Designing a Minibinder for an OsmC Family Peroxiredoxin

A glutamate near the start of a helix stood out in the binding site of the target, an OsmC family peroxiredoxin from Bacteroidota. Beyond this charged residue the helix presented glycines, alanines and a methionine, and alongside ran a strand that paired with the first strand of an 82-residue minibinder. All structures and outcomes described here were computed, not measured.

Target sequence: MGTNPEELIGAAHAGCFSMQLSFLLNEAGFTADNIDTAASVNFLDGTIVSIELNLTATIPNIGDEKFQEIAMAAKAKCPISRLLNAEIILTAALV

Starting binder sequence: GRVTVTVRLVFRRSPDGKRTTVIVTVEIRDDDGYFRVTFEIERVRDDDDDRSIVIRMLDREGKGPAEAAAVLLALLFLLAFL

The two are predicted to dock like this:
């Protein structure tokens, strides 16, 4: 059952990660056609215990190794990731 | 409990790089249902690195003002990076 706080955190995290990713991709010379980020916020007894980030993207000319590297950097650099004391799990795939 | 928020971005950029259009879909889903909204965000940058931002809602489905607040937060993050 969702609540306003969990929805807000999820939206902030998905938005933050998507834009951090877009920025890092552009810095590395890549331009995404699309980015799809799902933030699944798991909470228990009033505490957010984990967030699962599921990323899929279409990015011309990028190889999987570079994509994974940049995606992991986006997770690490995202302000919401750095704020939260919760486990953050990234799954990333090119489509 | 579990809530999933999906932010989907589709990027279009003019050949001169001065105009960027992003189609943004935000979906919030839990056990009770979902809320989805689609916006078009257009950013035009002039020669002084100033920008004009126009936002147009394209579509809306589902429930409730709580989900609207989450959409607004996601948009604020997107505007900071466009």
């Amino acid at each position: 059952m969702g609540t306003n706080p969990e929805e807000l955190i999820g939206a902030a995290h998905a938005g933050c990660f998507s834009m951090q990713l877009s920025f890092l991709l552009n810095e590395a010379g890549f331009t995404a056609d699309n980015i799809d980020t799902a933030a699944s916020v798991n909470f228990l007894d009033g505490t957010i215990v984990s967030i699962e980030l599921n990323l899929t993207a279409t990015i011309p000319n990028i190889g999987d190794e570079k994509f994974q590297e940049i995606a992991m950097a986006a997770k690490a650099k995202c302000p919401i990731s750095r704020l939260l004391n919760a486990e953050i799990i990234l799954t990333a795939a090119l489509v | 409990g579990r809530v999933t928020v999906t932010v989907r971005l589709v990027f279009r950029r003019s050949p001169d790089g001065k105009r960027t259009t992003v189609i943004v879909t935000v979906e919030i889903r839990d056990d009770d249902g979902y809320f989805r909204v689609t916006f078009e965000i257009e950013r035009v940058r002039d020669d002084d690195d100033d920008r004009s931002i126009v936002i147009r809602m394209l579509d809306r489905e589902g429930k409730g003002p709580a989900e609207a607040a989450a959409v607004l937060l996601a948009l604020l993050f997107l505007l900071a990076f466009l």

Residues belong to the binder unless identified as the target's.

1. The first round tried alanine in place of Thr6, phenylalanine in place of Arg29, alanine in place of Val71 and glutamine in place of Phe77; predicted binding rose. On the binder's helix, Phe77 had rested against target Ala12, Cys16 and Ile80. Glutamine lay against target Ala12 and Gly15 and hydrogen-bonded to the backbone of that alanine. An amide may suit a surface where small residues leave the backbone accessible, although its effect was not isolated. Position 6 still touched target Ala38, and positions 29 and 71 made no lasting contact. This design became the current lead.

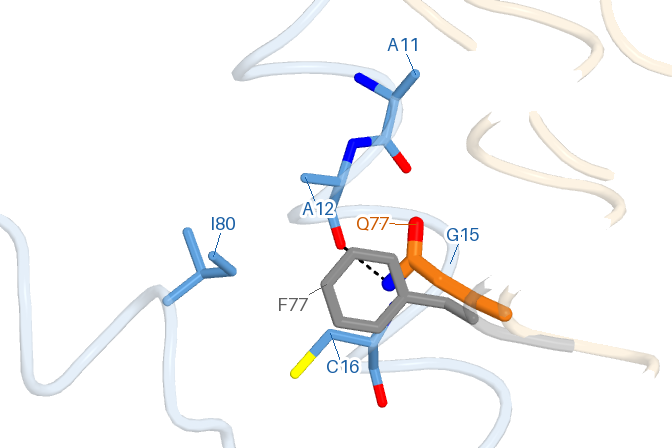
Glutamine (orange) in place of Phe77 (gray), with target Ala11, Ala12, Gly15, Cys16 and Ile80 in blue. Throughout, dashed lines are the polar contacts of just the one model drawn; the text counts only contacts that most of the models share.

2. The binder bearing valine in place of Ile28, aspartate in place of Glu67, isoleucine in place of Leu78 and tryptophan in place of Phe81 was predicted to bind less well than the current lead. Tryptophan reached beyond target Met19 to target Gln20 and Phe23, while positions 28 and 78 kept their partners. Aspartate, however, gave up packing against target Met1 and Glu7 while leaving a negative charge near the latter, and Gln77 lost its hydrogen bond. These losses may have outweighed the larger ring's added contact.

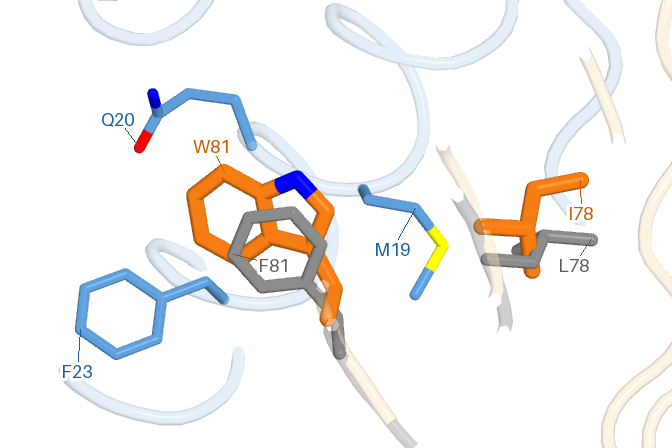
Tryptophan in place of Phe81 and isoleucine in place of Leu78, with target Met19, Gln20 and Phe23.

3. With isoleucine in place of Gly1, aspartate in place of Val3, threonine in place of Leu9 and tyrosine in place of Ala69, the design was expected to be a far inferior binder. No reliable complex emerged. Gly1, Val3 and Leu9 had paired with the backbone of target Phe43, Val41 and Ile35, respectively. Val3 had also nestled against target Glu6 and Glu7, where an aspartate would probably be repelled.

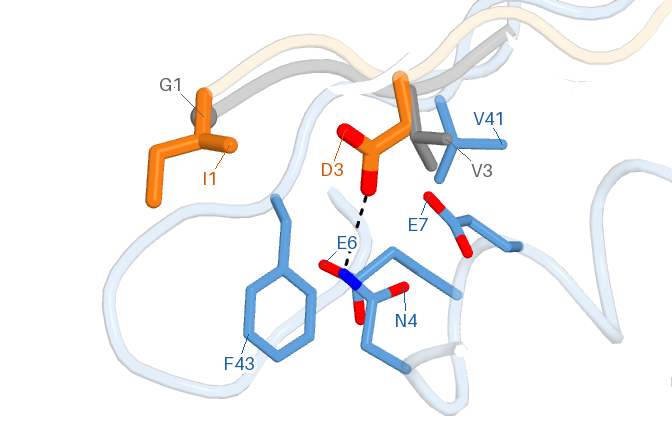
Aspartate in place of Val3 and isoleucine in place of Gly1, with target Glu6, Glu7, Val41 and Phe43.

4. For lysine in place of Arg2, leucine in place of Phe11, tyrosine in place of Leu73 and arginine in place of Gln77, the predicted outcome was a large loss of affinity. The binder could not be placed with confidence. Previously, Arg2 had formed a salt bridge with target Glu52, and Phe11 had covered target Asp33 and Ile35. Leu73 and Gln77 had both met target Ala12, where longer side chains may have lacked room.

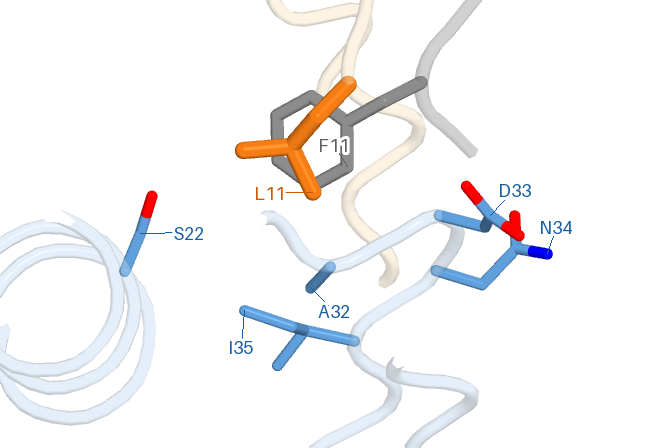
Leucine in place of Phe11, with target Ser22, Asp33 and Ile35.

5. The binder received glutamate in place of both Arg2 and Val10, valine in place of Ile28 and methionine in place of Glu67. Its modelled grip loosened greatly, leaving its position uncertain. Arg2 had bonded to target Ser40 and Glu52, and Val10 had grazed target Asp33 and Asn34. Both new glutamates would therefore have approached acidic residues, a plausible source of repulsion.

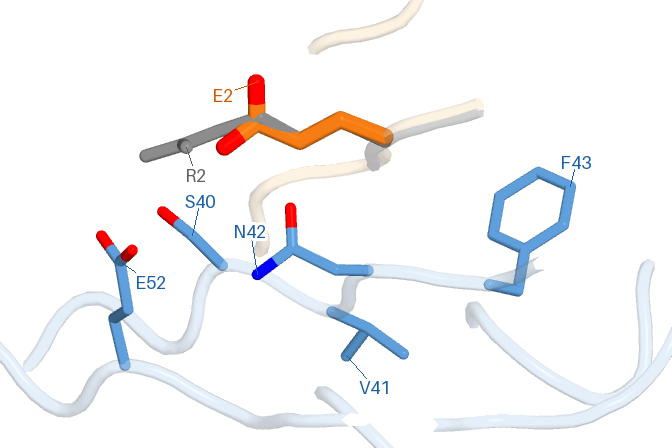
Glutamate in place of Arg2, with target Ser40, Asn42 and Glu52.

6. This round tried glutamate in place of Val5, glutamine in place of Arg8, leucine in place of Phe11 and isoleucine in place of Leu73; computed binding dropped sharply. There was no dependable structure to inspect. Val5 had fitted against target Glu7, Gly10 and Ala11, so glutamate there would probably have buried one negative charge beside another. Arg8's contact with target Asp36 may also have suffered.

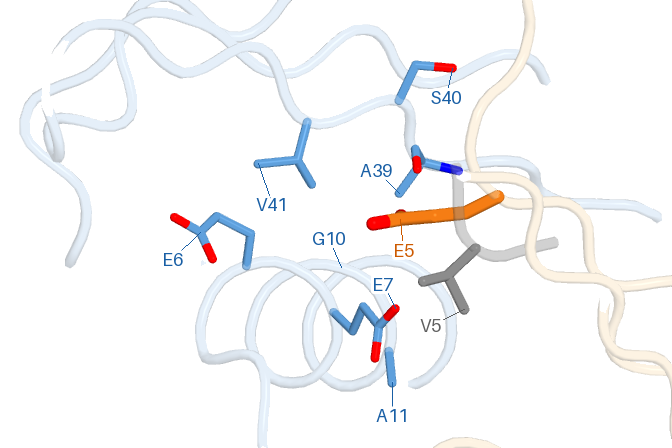
Glutamate in place of Val5, overlaid on the earlier design's pose, with target Glu7, Gly10, Ala11 and Ala39.

7. The binder bearing valine in place of Ala6, aspartate in place of Val10, arginine in place of Glu67 and valine in place of Leu78 was predicted to bind better than the current lead. On the helix, Arg67 turned a like-charge encounter with target Glu7 into a salt bridge. On the first strand, Asp10 and the backbone of Leu9 gained hydrogen bonds to target Asn34. The new valines preserved contact with target Ala38 and Met19. The charge reversal was a likely contributor, and all four substitutions were carried forward.

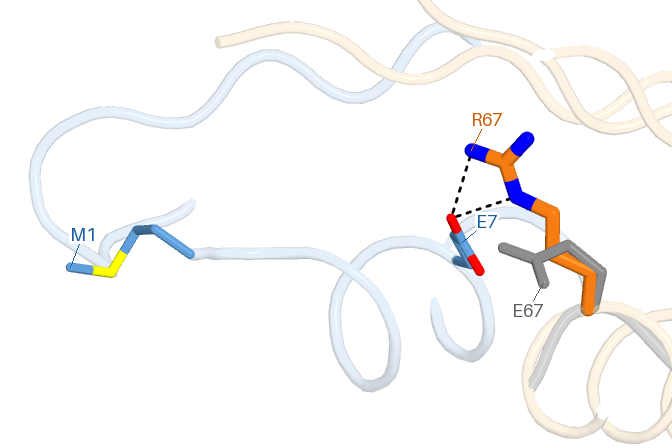
Arginine in place of Glu67, with target Met1 and Glu7.

8. With methionine in place of Arg2, isoleucine in place of both Val6 and Arg67, and phenylalanine in place of Leu9, the design was modelled as a much poorer binder. Phe9 kept the strand pairing and reached target Ser18 and Met19, but Val78 lost contact with that methionine. The salt bridges to target Glu52 and Glu7 both disappeared, and the new nonpolar contacts apparently could not replace them.

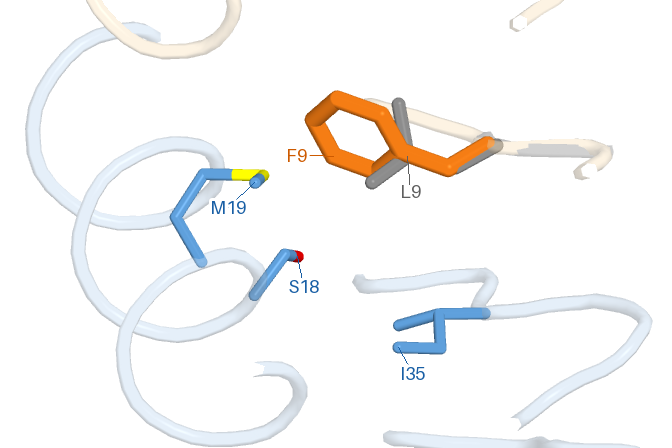
Phenylalanine in place of Leu9, with target Ser18, Met19 and Ile35.

9. For asparagine in place of Val6, isoleucine in place of Arg8, phenylalanine in place of Ala70 and tyrosine in place of Val78, the prediction was a steep loss of affinity. Target Asp36 gained a hydrogen bond from Asn6 but lost its salt bridge with Arg8. Phe70 touched target Thr3 and Leu8, and Tyr78 touched target Gly15 and Met19, yet Leu73 parted from target Leu8 and Ala12. The rings may have propped the helices apart.

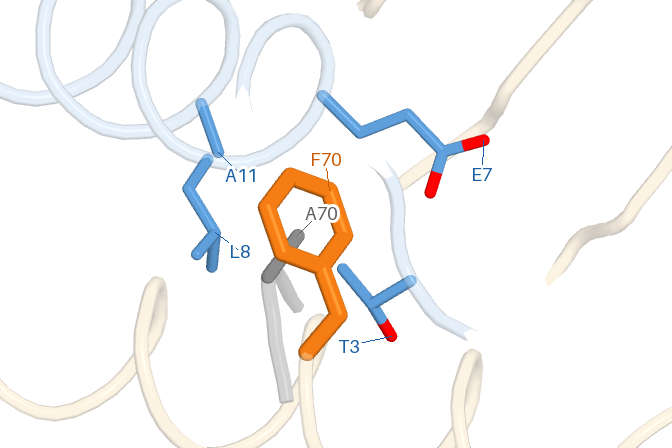
Phenylalanine in place of Ala70, with target Thr3, Glu7, Leu8 and Ala11.

10. The binder was given tryptophan in place of Gly1, histidine in place of Arg67, leucine in place of Ala69 and methionine in place of Ala70. Its predicted grip weakened greatly. Tryptophan added packing against target Phe43, but none of the three new helix residues held a stable contact, and Gln77 let go of target Ala12. Histidine, shorter than arginine and usually neutral, was probably a poor partner for target Glu7.

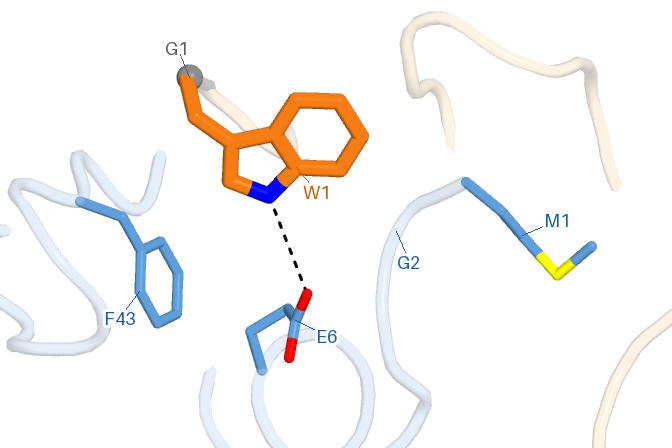
Tryptophan in place of Gly1, with target Met1, Gly2, Glu6 and Phe43.

11. This round tried threonine in place of Val6, valine in place of Asp10, phenylalanine in place of Met57 and lysine in place of Arg67; modelled binding fell. Lysine kept the salt bridge to target Glu7 but lacked arginine's packing there, and the hydrogen bonds to target Asn34 vanished. Thr6 still met target Ala38, while position 57 stayed out of contact. The cost could not be assigned to one substitution.

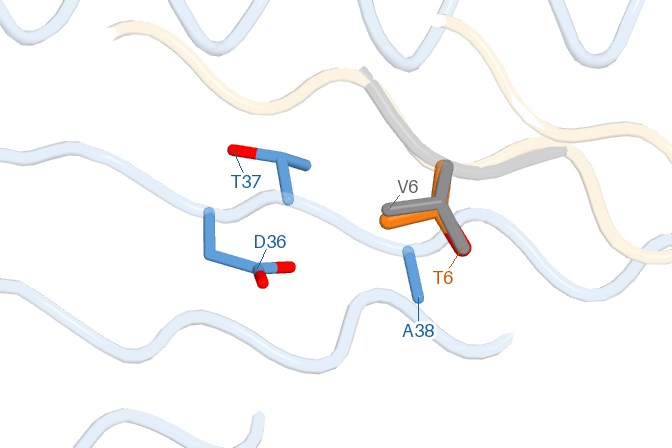
Threonine in place of Val6, with target Asp36, Thr37 and Ala38.

12. The binder bearing alanine in place of Val6, serine in place of Gly64, arginine in place of Ala66 and leucine in place of Ala68 was predicted to bind about as well as the current lead, which was retained. Positions 6 and 66 still touched target Ala38 and Asn4, respectively, and the other two had no steady partner. The hydrogen bonds to target Asn34 vanished here too, suggesting that their loss alone did not explain round 11.

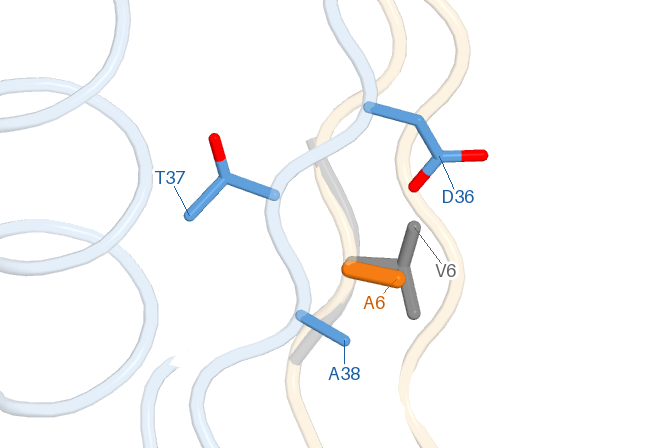
Alanine in place of Val6, with target Asp36, Thr37 and Ala38.

13. With threonine in place of Val6, glycine in place of Asp49, valine in place of Leu72 and leucine in place of Gln77, the design was expected to be a far weaker binder. Leucine still lay against target Ala12 and Gly15, but its side chain could not donate glutamine's hydrogen bond. Arg67 and Ala70 also lost packing against target Glu7 and Leu8, respectively. The amide may have helped seat the helix, although changes at positions 49 and 72, outside the interface, could have affected the fold.

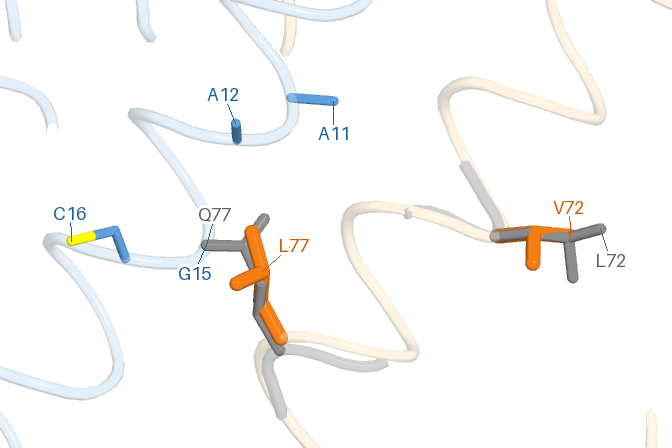
Leucine in place of Gln77 and valine in place of Leu72, with target Ala11, Ala12, Gly15 and Cys16.

14. For tyrosine in place of Val3, arginine in place of Leu9 and tryptophan in place of both Arg13 and Gln77, the computed outcome was a large loss of affinity. No trustworthy arrangement was found. Tyrosine may have crowded the space Val3 had filled beside target Glu6, Glu7 and Phe43, and tryptophan may have been too bulky for glutamine's seat on target Ala12 and Gly15.

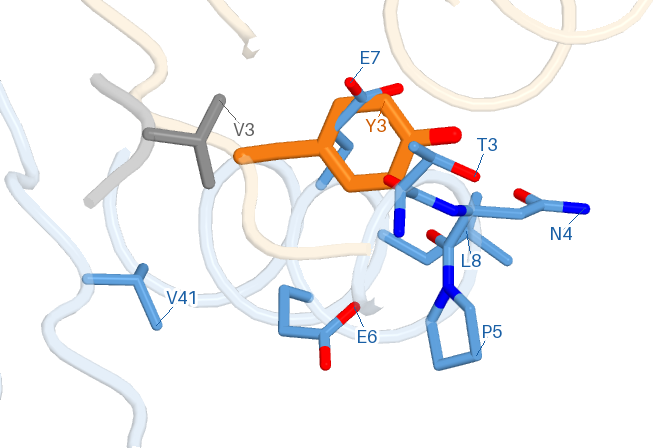
Tyrosine in place of Val3, overlaid on the earlier design's pose, with target Glu6, Glu7 and Val41.

15. The binder received leucine in place of Gly1, threonine in place of both Ala66 and Val78, and tyrosine in place of Phe81. Its modelled grip slackened greatly. Leu1 gained packing against target Phe43 and Thr66 against target Glu7, while Arg67 lost its own packing on that glutamate. Thr78 and Tyr81 only brushed target Met19, whose nonpolar side chain probably suited their hydroxyl-free predecessors better.

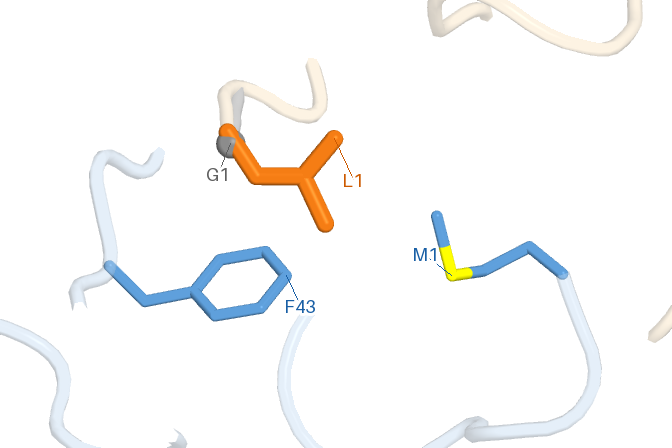
Leucine in place of Gly1, with target Met1 and Phe43.

16. This round tried serine in place of Gly64, arginine in place of both Ala66 and Leu76, and valine in place of Ala74; predicted binding rose. Ala74 had scarcely reached target Ala11, whereas valine settled against it, although Ala70 lost contact with target Glu7 and Leu8. Ser64 and Arg66 had appeared in round 12 without net benefit, and Arg76 had no steady target partner. Filling a small gap with valine was thus a reasonable but unproven explanation. All four substitutions were kept.

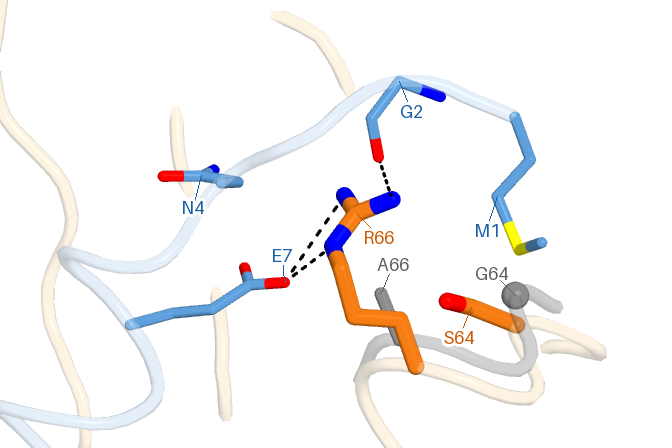
Arginine in place of Ala66 and serine in place of Gly64, with target Met1, Gly2, Asn4 and Glu7.

The design from round 16 was the best overall, with a confidently modelled interface and far better predicted binding than the starting design.

Final binder sequence: GRVTVVVRLDFRRSPDGKRTTVIVTVEIFDDDGYFRVTFEIERVRDDDDDRSIVIRMLDREGKSPRRAAAALLVLRQVLAFL

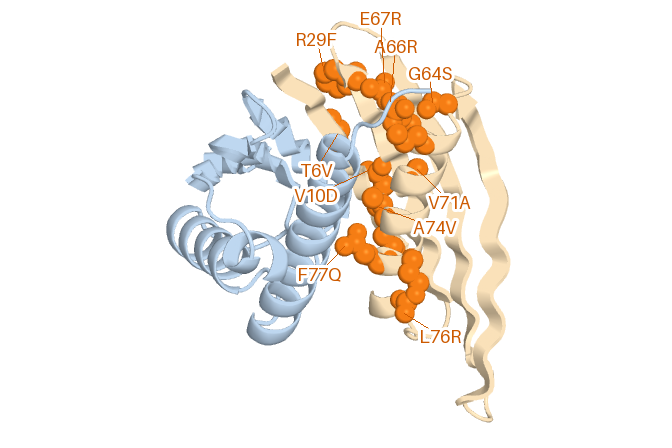
The whole final complex, with the target pale blue, the binder pale orange and side chains that differ from the start as orange spheres.

Although substitutions always came in groups, the predictions favored a recognizable pattern. The first strand paired with the target backbone through its odd positions from 1 to 11, with compact valines at 3, 5 and 7 against the target helix, followed by Leu9 and Phe11. Arginines at 2, 8 and 67 met target Glu52, Asp36 and Glu7, respectively. Along the binder's helix, the favored designs had alanine at 70, aliphatic residues at 73 and 74, a hydrogen-bonding glutamine at 77, and nonpolar side chains at 78 and 81 against target Met19. The predictions disfavored designs with acidic residues at 2, 3, 5 or 67, added bulk at 1, 3 or 70, or replacements for Gln77, and new nonpolar contacts did not rescue designs that gave up a salt bridge.